The target, large ribosomal subunit protein bL21 from Nitratidesulfovibrio vulgaris: MYAIIETGGKQFRVEEGAKIFVEKLVAEAGSEIVIDKVLMLGGGAFSVGAPYVEGAKVTAEVVEHGRGEKLIVFKKWRRNDSRKKQGHRQDFTALKIKAIQA

The starting design, a 64-residue minibinder: GEEEEEEVKQLIEEAAEEAKRKGRKEKYRKLTTLLEIFFNNLGQEEALSPEEYREAIRAILAQQ

Co-folded model of the target and the binder:
């Protein structure tokens, strides 16, 4: 069973035990959060939201917070995906998916 | 590939247009959600395979 969740304006496909990197959340590392913006559930009975599946939630542990480094080494290496090229940095939160509840 | 992605997009859009035309608001909203998922992953790692999109469409359309 998997879910597609929305957080920070982005979507993630998750299963129990997955680790994802999302837009920074206000929560202490080691704490547990609930994500209720579930766009769909699959890998068993399909449920698609309008836009969110009612009653569905994803429980995740906050593993850590971090920040992407400012990319200054322009001649040697731009991030291979740095199509943005502005030295863009984003704060992130690493989450460990603990449970998906329909 | 690009052809499969375009086919999936068209399939969702056609289903959504028909649901809208028939006044099936819940199905229309669910198909719109599925289209949003498609566009968020276009050109990147896909959230769903083409077959998974087809299964999701079928599940939405089979609802009352």

The site combines strands and loops of the target. The strands supply hydrophobic Ile4, Leu39 and Met40, along with Tyr2, Glu6, Gln11, Phe12 and Arg13. The loops add a largely nonpolar stretch made of Phe46, Val48, Gly49, Ala50 and Pro51.

The binder meets this surface with helices 2 and 3 and the loop between them. On helix 2, Arg29 and Lys30 lie against target Ala50, Thr33 hydrogen bonds to the backbone of target Gly49, and Ile37 rests on target Ile4, Leu39 and Met40. In the loop, Leu48 covers target Tyr2, Ile4 and Met40. On helix 3, Glu52 forms a salt bridge with target Arg13, Glu55 and Ala56 meet target Phe46, and Ile60 meets target Val48.

Every structure and binding effect described here is computed, not measured. Substitutions are always in the binder, and each design is compared with the template, meaning the best design so far.

With E26G, I37L, E55N and I60T in place, the binder is predicted to underperform the template. Leu37 still reaches target Ile4, but exchanges Leu39 and Met40 for Gln11. The smaller, more polar Thr60 only grazes target Val48, although binder Leu34 now contacts it. Asn55 stays on target Phe46, and Gly26 gives up a marginal touch on target Ala50. Poorer hydrophobic packing is a plausible cause, but no single substitution can be blamed.

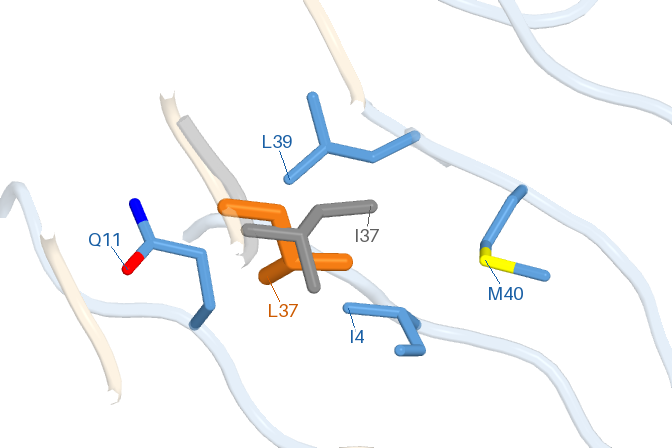
I37L with target Ile4, Gln11, Leu39 and Met40, showing the old side chain in gray, the new one in orange and target residues in blue. Only one of the repeated predictions is pictured each time, with dashes for its possible hydrogen bonds; only those that persist from model to model count as bonds in the text.

Relative to the template, Q44R strengthens the predicted association with the target. Gln44, in the binder's loop, has no lasting contact, whereas the longer arginine hydrogen bonds to the backbone of target Gln11. Nearby, binder Asn41 gains a hydrogen bond to Gln11, and binder Glu46 settles against target Arg13 as Ala47 loses its backbone bond to that residue. The loop seems better anchored at this polar edge of the site. This design becomes the template.

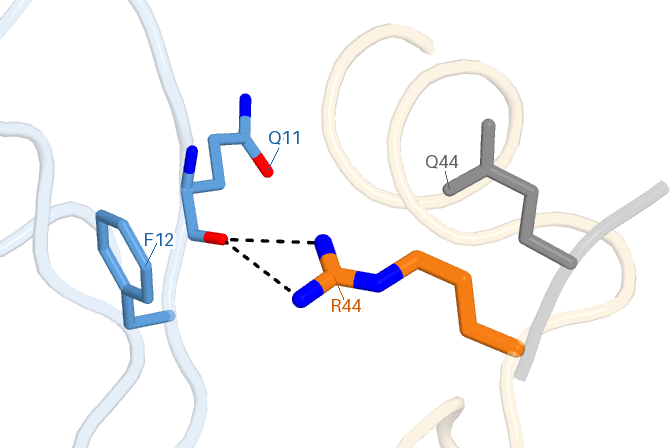
Q44R with target Gln11 and Phe12.

The next design, carrying Q10R, N41M, L48P and E52D, is probably a better binder according to the prediction. The shorter Asp52 trades the salt bridge with target Arg13 for a hydrogen bond and packing with target Tyr2, while staying on Phe46. Pro48 keeps leucine's contacts with target Ile4 and Met40 and may stiffen the loop, where binder Glu46 gains a backbone hydrogen bond to Arg13. Binder Leu34 also picks up target Val48. Met41 loses the bond to target Gln11, and Arg10, on helix 1, remains off the interface. The credit cannot be divided, and all four substitutions pass into the new template.

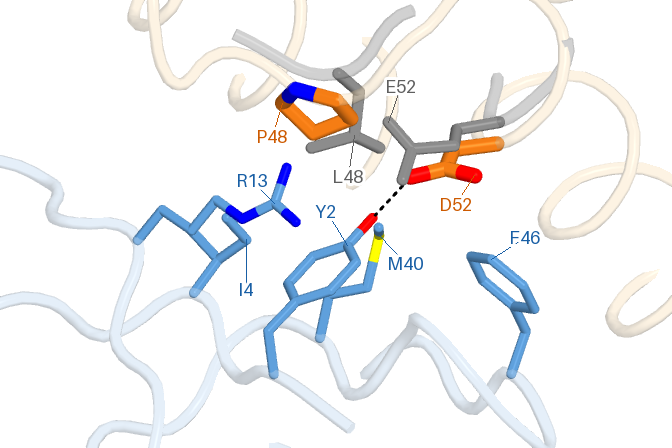
L48P and E52D with target Tyr2, Ile4, Arg13, Met40 and Phe46.

In the I60M variant, predicted recognition of the target is poorer. Both side chains lie against target Val48, while target Phe46 changes partners on helix 3, from Ala59 to Ala56. The contacts offer little explanation, though flexible methionine may hold the helix less precisely than branched isoleucine. The template keeps Ile60.

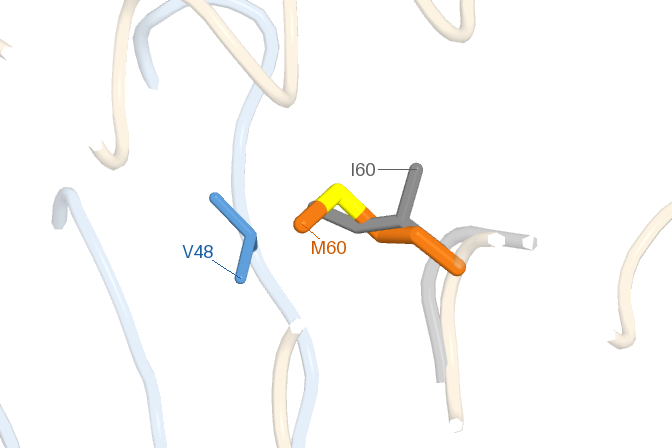
I60M with target Val48.

With D52N in place, the modelled binder falls far short of the template. Asparagine is nearly the size of aspartate but has no charge. It stays on target Phe46, yet loses both the hydrogen bond and the packing with Tyr2, and binder Pro48 comes away from target Met40. A carboxylate is a strong acceptor for a tyrosine hydroxyl, so the charge probably helps secure this corner.

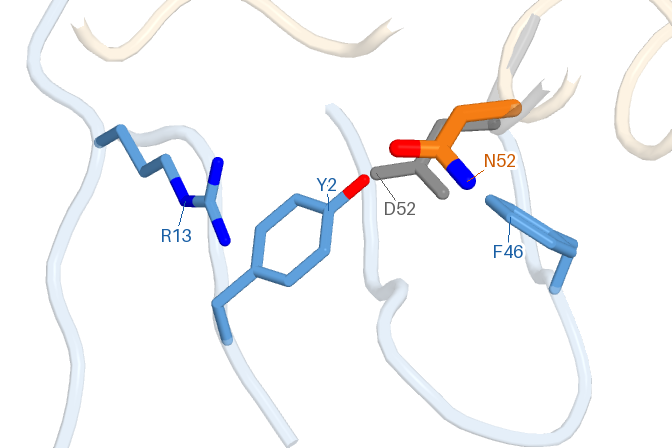
D52N with target Tyr2, Arg13 and Phe46.

Relative to the template, D52W greatly weakens the computed association. Tryptophan still hydrogen bonds to target Tyr2 and lies against Met40 and Phe46. However, binder Pro48 loses target Ile4 and Met40, and binder Leu34 loses target Val48. The large ring appears to displace its neighbors. A bond to Tyr2 is evidently not enough, and Asp52 stays.

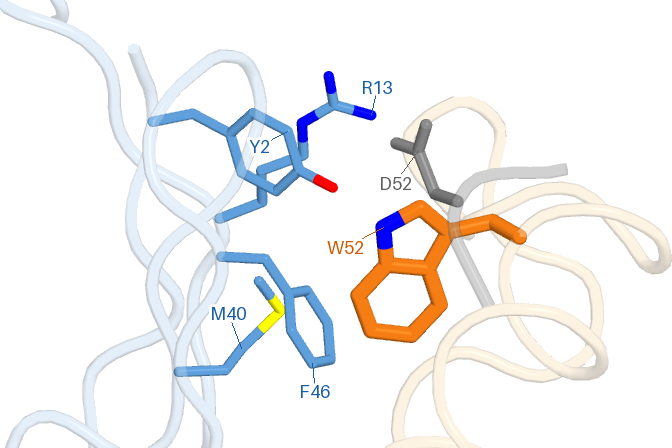
D52W with target Tyr2, Arg13, Met40 and Phe46.

The substitution N40S is, by prediction, probably a neutral change. Asn40, on helix 2, leans on target Gln11. Serine does the same and adds a hydrogen bond, and binder Met41 also closes on Gln11. Such a bond may do little more than replace one made with water. The template retains Asn40.

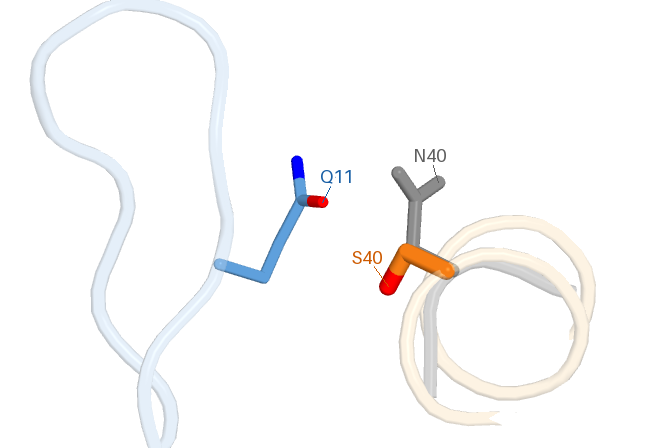
N40S with target Gln11.

In the variant with K30D, L34G, I37L and A56S, predicted recognition is far poorer. The complex cannot be modelled reliably, so we can only consider what was removed. Lys30 and Leu34 both lie against target Val48 in the template, Ile37 covers the hydrophobic strand residues, and Ala56 is at the fringe of the contact. Aspartate shortens a packing side chain and reverses its charge, while glycine removes one and tends to destabilize a helix. Any of these effects could contribute.

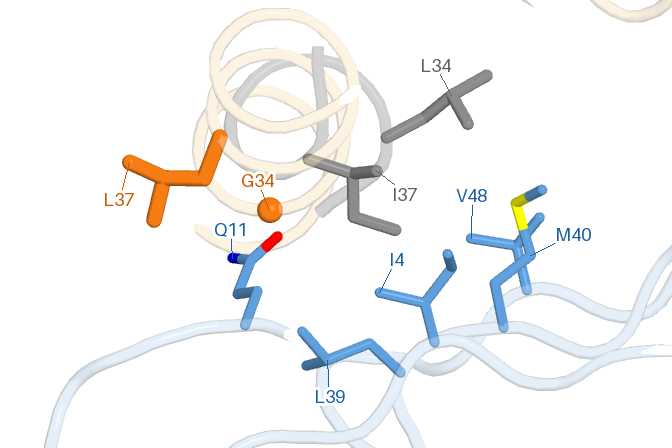
I37L and L34G, laid onto the earlier design's pose, with target Ile4, Gln11, Leu39, Met40 and Val48.

With E55R in place, the binder is expected to match the template. Arginine rests on target Phe46, as glutamate does, and adds a hydrogen bond to the backbone of target Gly44, while binder Pro48 slips off target Ile4. Since either charge is tolerated, this helix 3 position probably works through the nonpolar stem of its side chain. The substitution is not carried forward.

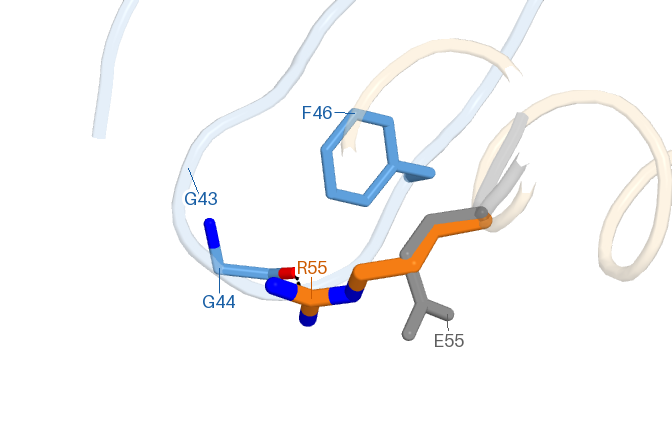
E55R with target Gly43, Gly44 and Phe46.

Relative to the template, the combination of E36Y, M41S, D52H and E55A sharply weakens the predicted association. Locally, much looks favorable. Tyr36 replaces a like-charge approach to target Glu6 with a hydrogen bond, and lies on target Gln11 and Leu39. His52 keeps aspartate's contacts with target Tyr2 and Phe46, and Ala55 still meets Phe46. But Ser41 loses methionine's light contacts, binder Ile37 leaves target Ile4, and binder Pro48 leaves target Met40. The lost packing and the missing carboxylate at 52 are both suspects.

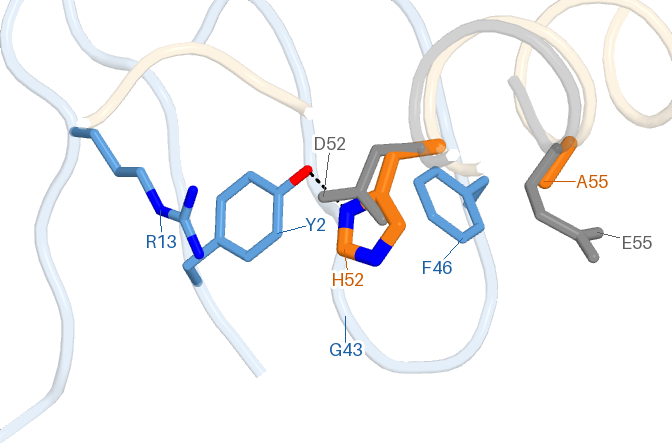
D52H and E55A with target Tyr2, Arg13, Gly43 and Phe46.

The prediction for N40E is that it probably makes no difference. Glutamate lies against target Gln11 just as asparagine does, and binder Pro48 loses target Ile4 without evident cost. Together with the serine variant, this suggests that position 40 accepts polar side chains of varied length and charge. The template is unchanged.

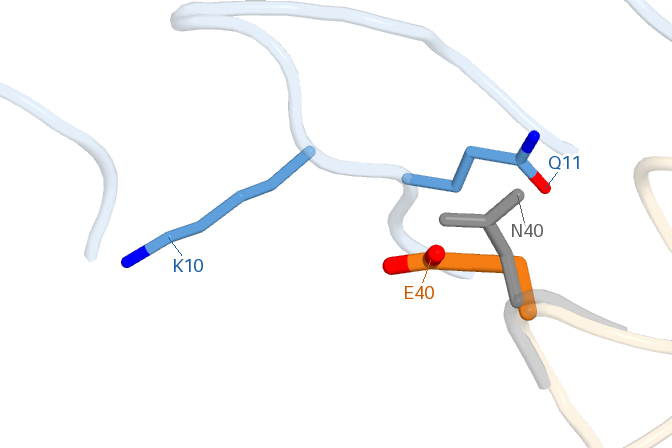
N40E with target Lys10 and Gln11.

In the variant with K30R, N40D, A47G and D52E, computed recognition of the target is poorer. Arg30 and Asp40 keep the old packing and add hydrogen bonds to the backbone of target Val48 and Gln11, respectively. Glu52 holds target Tyr2 and forms a salt bridge with Arg13, which Gly47, like alanine, only brushes. Against these gains, binder Pro48 loses target Met40. The longer acid or a floppier loop could be responsible, but the effects are not separated. Added polar contacts do not guarantee improvement.

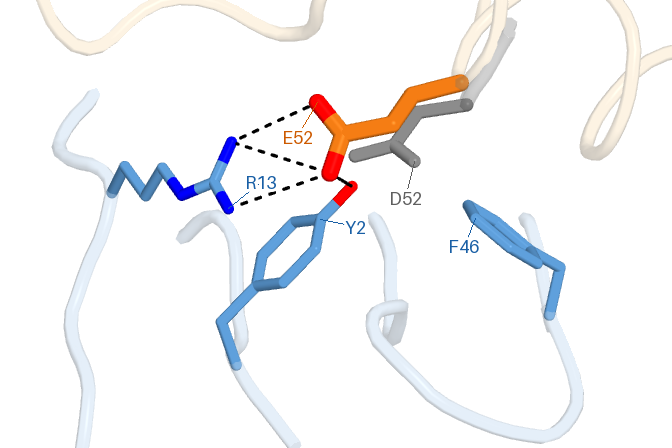
D52E with target Tyr2, Arg13 and Phe46.

With R29K, T33P, N40S and E46Q in place, the binder is predicted to do far worse than the template. Thr33 nestles among target Leu39, Val48, Gly49 and Pro51 and bonds to the Gly49 backbone; proline retains only Pro51. Lys29 has a weaker hold on target Ala50, and Gln46 loses the backbone bond to target Arg13. Binder Ile37 and Pro48 also lose some packing. Ser40 again bonds to target Gln11 and was neutral alone. Proline lacks a hydroxyl and disrupts helices, making it the likeliest cause, though it is not tested separately.

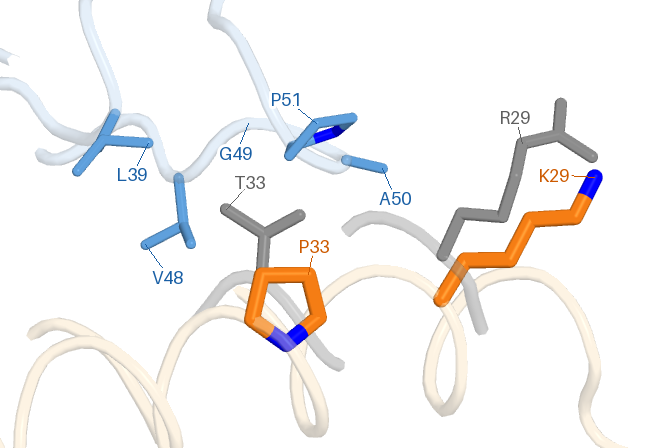
T33P and R29K with target Leu39, Val48, Gly49, Ala50 and Pro51.

Relative to the template, R29L, I37V, R44Q and D52A together weaken the modelled association by a wide margin. Leu29 preserves the contact with target Ala50, but the shorter Val37 no longer reaches target Met40. Gln44 loses the bond to target Gln11, Ala52 loses target Tyr2, and binder Pro48 leaves target Ile4 and Met40. The result agrees with the earlier single substitutions at 44 and 52, and leaves valine's own effect uncertain.

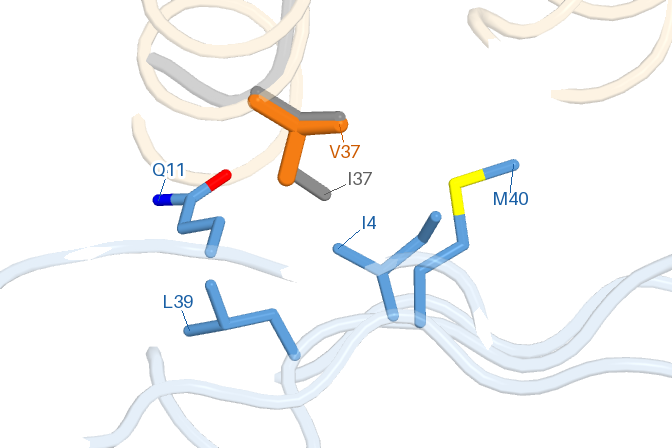
I37V with target Ile4, Gln11, Leu39 and Met40.

The P48M design is probably a worse binder, the prediction says. Methionine keeps target Ile4 and Met40 and adds Tyr2. Binder Met41 gains target Ile4, Gln11 and Phe12, although binder Leu34 loses target Val48. Despite the wider contact, the template is preferred, perhaps because proline's ring holds the loop in a shape ready to bind.

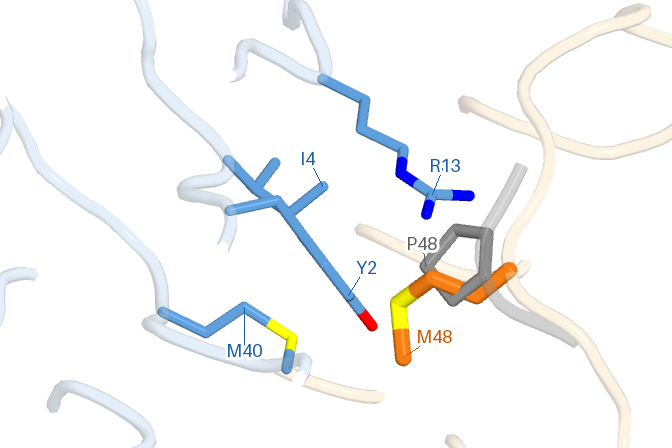
P48M with target Tyr2, Ile4, Arg13 and Met40.

In the I37F variant, predicted recognition is far poorer. No dependable pose emerges, so the new contacts are unknown. Ile37 sits against target Ile4, Leu39 and Met40, and a rigid aromatic ring is probably too bulky for that space. Hydrophobicity alone does not seem to suffice here, and isoleucine stays.

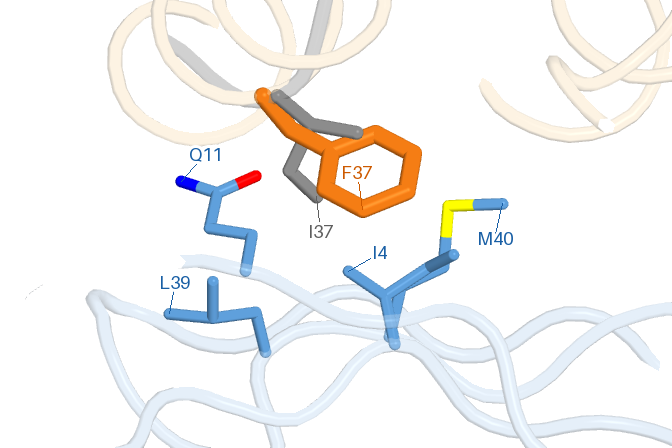
I37F, laid onto the earlier design's pose, with target Ile4, Gln11, Leu39 and Met40.

With P48W in place, the binder is expected to underperform the template. Tryptophan covers target Ile4 and Met40, as proline does, and binder Met41 gains target Ile4 and Gln11. However, binder Glu46 loses its backbone hydrogen bond to target Arg13. As with methionine, extra hydrophobic bulk brings no advantage, which again suggests that loop shape matters.

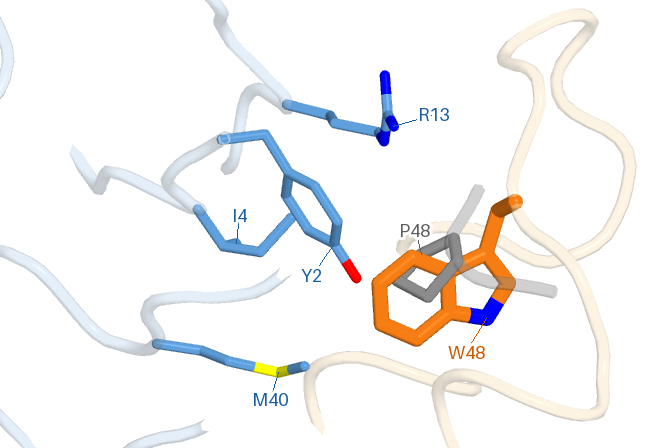
P48W with target Tyr2, Ile4, Arg13 and Met40.

The best design overall carries Q10R, N41M, Q44R, L48P and E52D. It is predicted to bind far better than the starting design, and its interface is modelled with confidence.

Its sequence is: GEEEEEEVKRLIEEAAEEAKRKGRKEKYRKLTTLLEIFFNMLGREEAPSPEDYREAIRAILAQQ

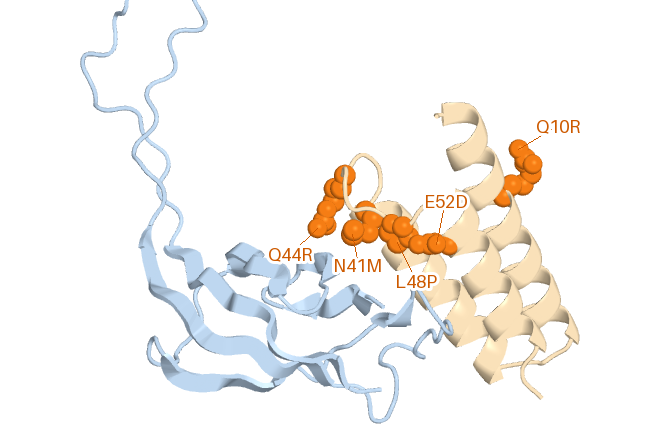
The whole final complex, with the target in pale blue, the binder in pale orange and side chains that differ from the start as orange spheres.

For this target, the predictions favor closely fitted hydrophobic packing held by well-placed polar anchors. On the binder, that means isoleucine at 37 and a compact proline at 48 over target Ile4 and Met40, with Leu34 and Ile60 against target Val48. The favored anchors are a short acid, Asp52, at target Tyr2, and a long donor, Arg44, at the backbone of target Gln11. Thr33 at target Gly49 and Glu46 at target Arg13 also seem worth keeping, though they were changed only in combination.

Binder positions 40 and 55 appear to tolerate different polar side chains. The predictions disfavor aromatic bulk at 37, 48 or 52, loss of the charge at 52, and methionine at 48 or 60. Less directly, they argue against proline or glycine in the contact face of helix 2, and against adding hydrogen bonds at the expense of packing on target Met40.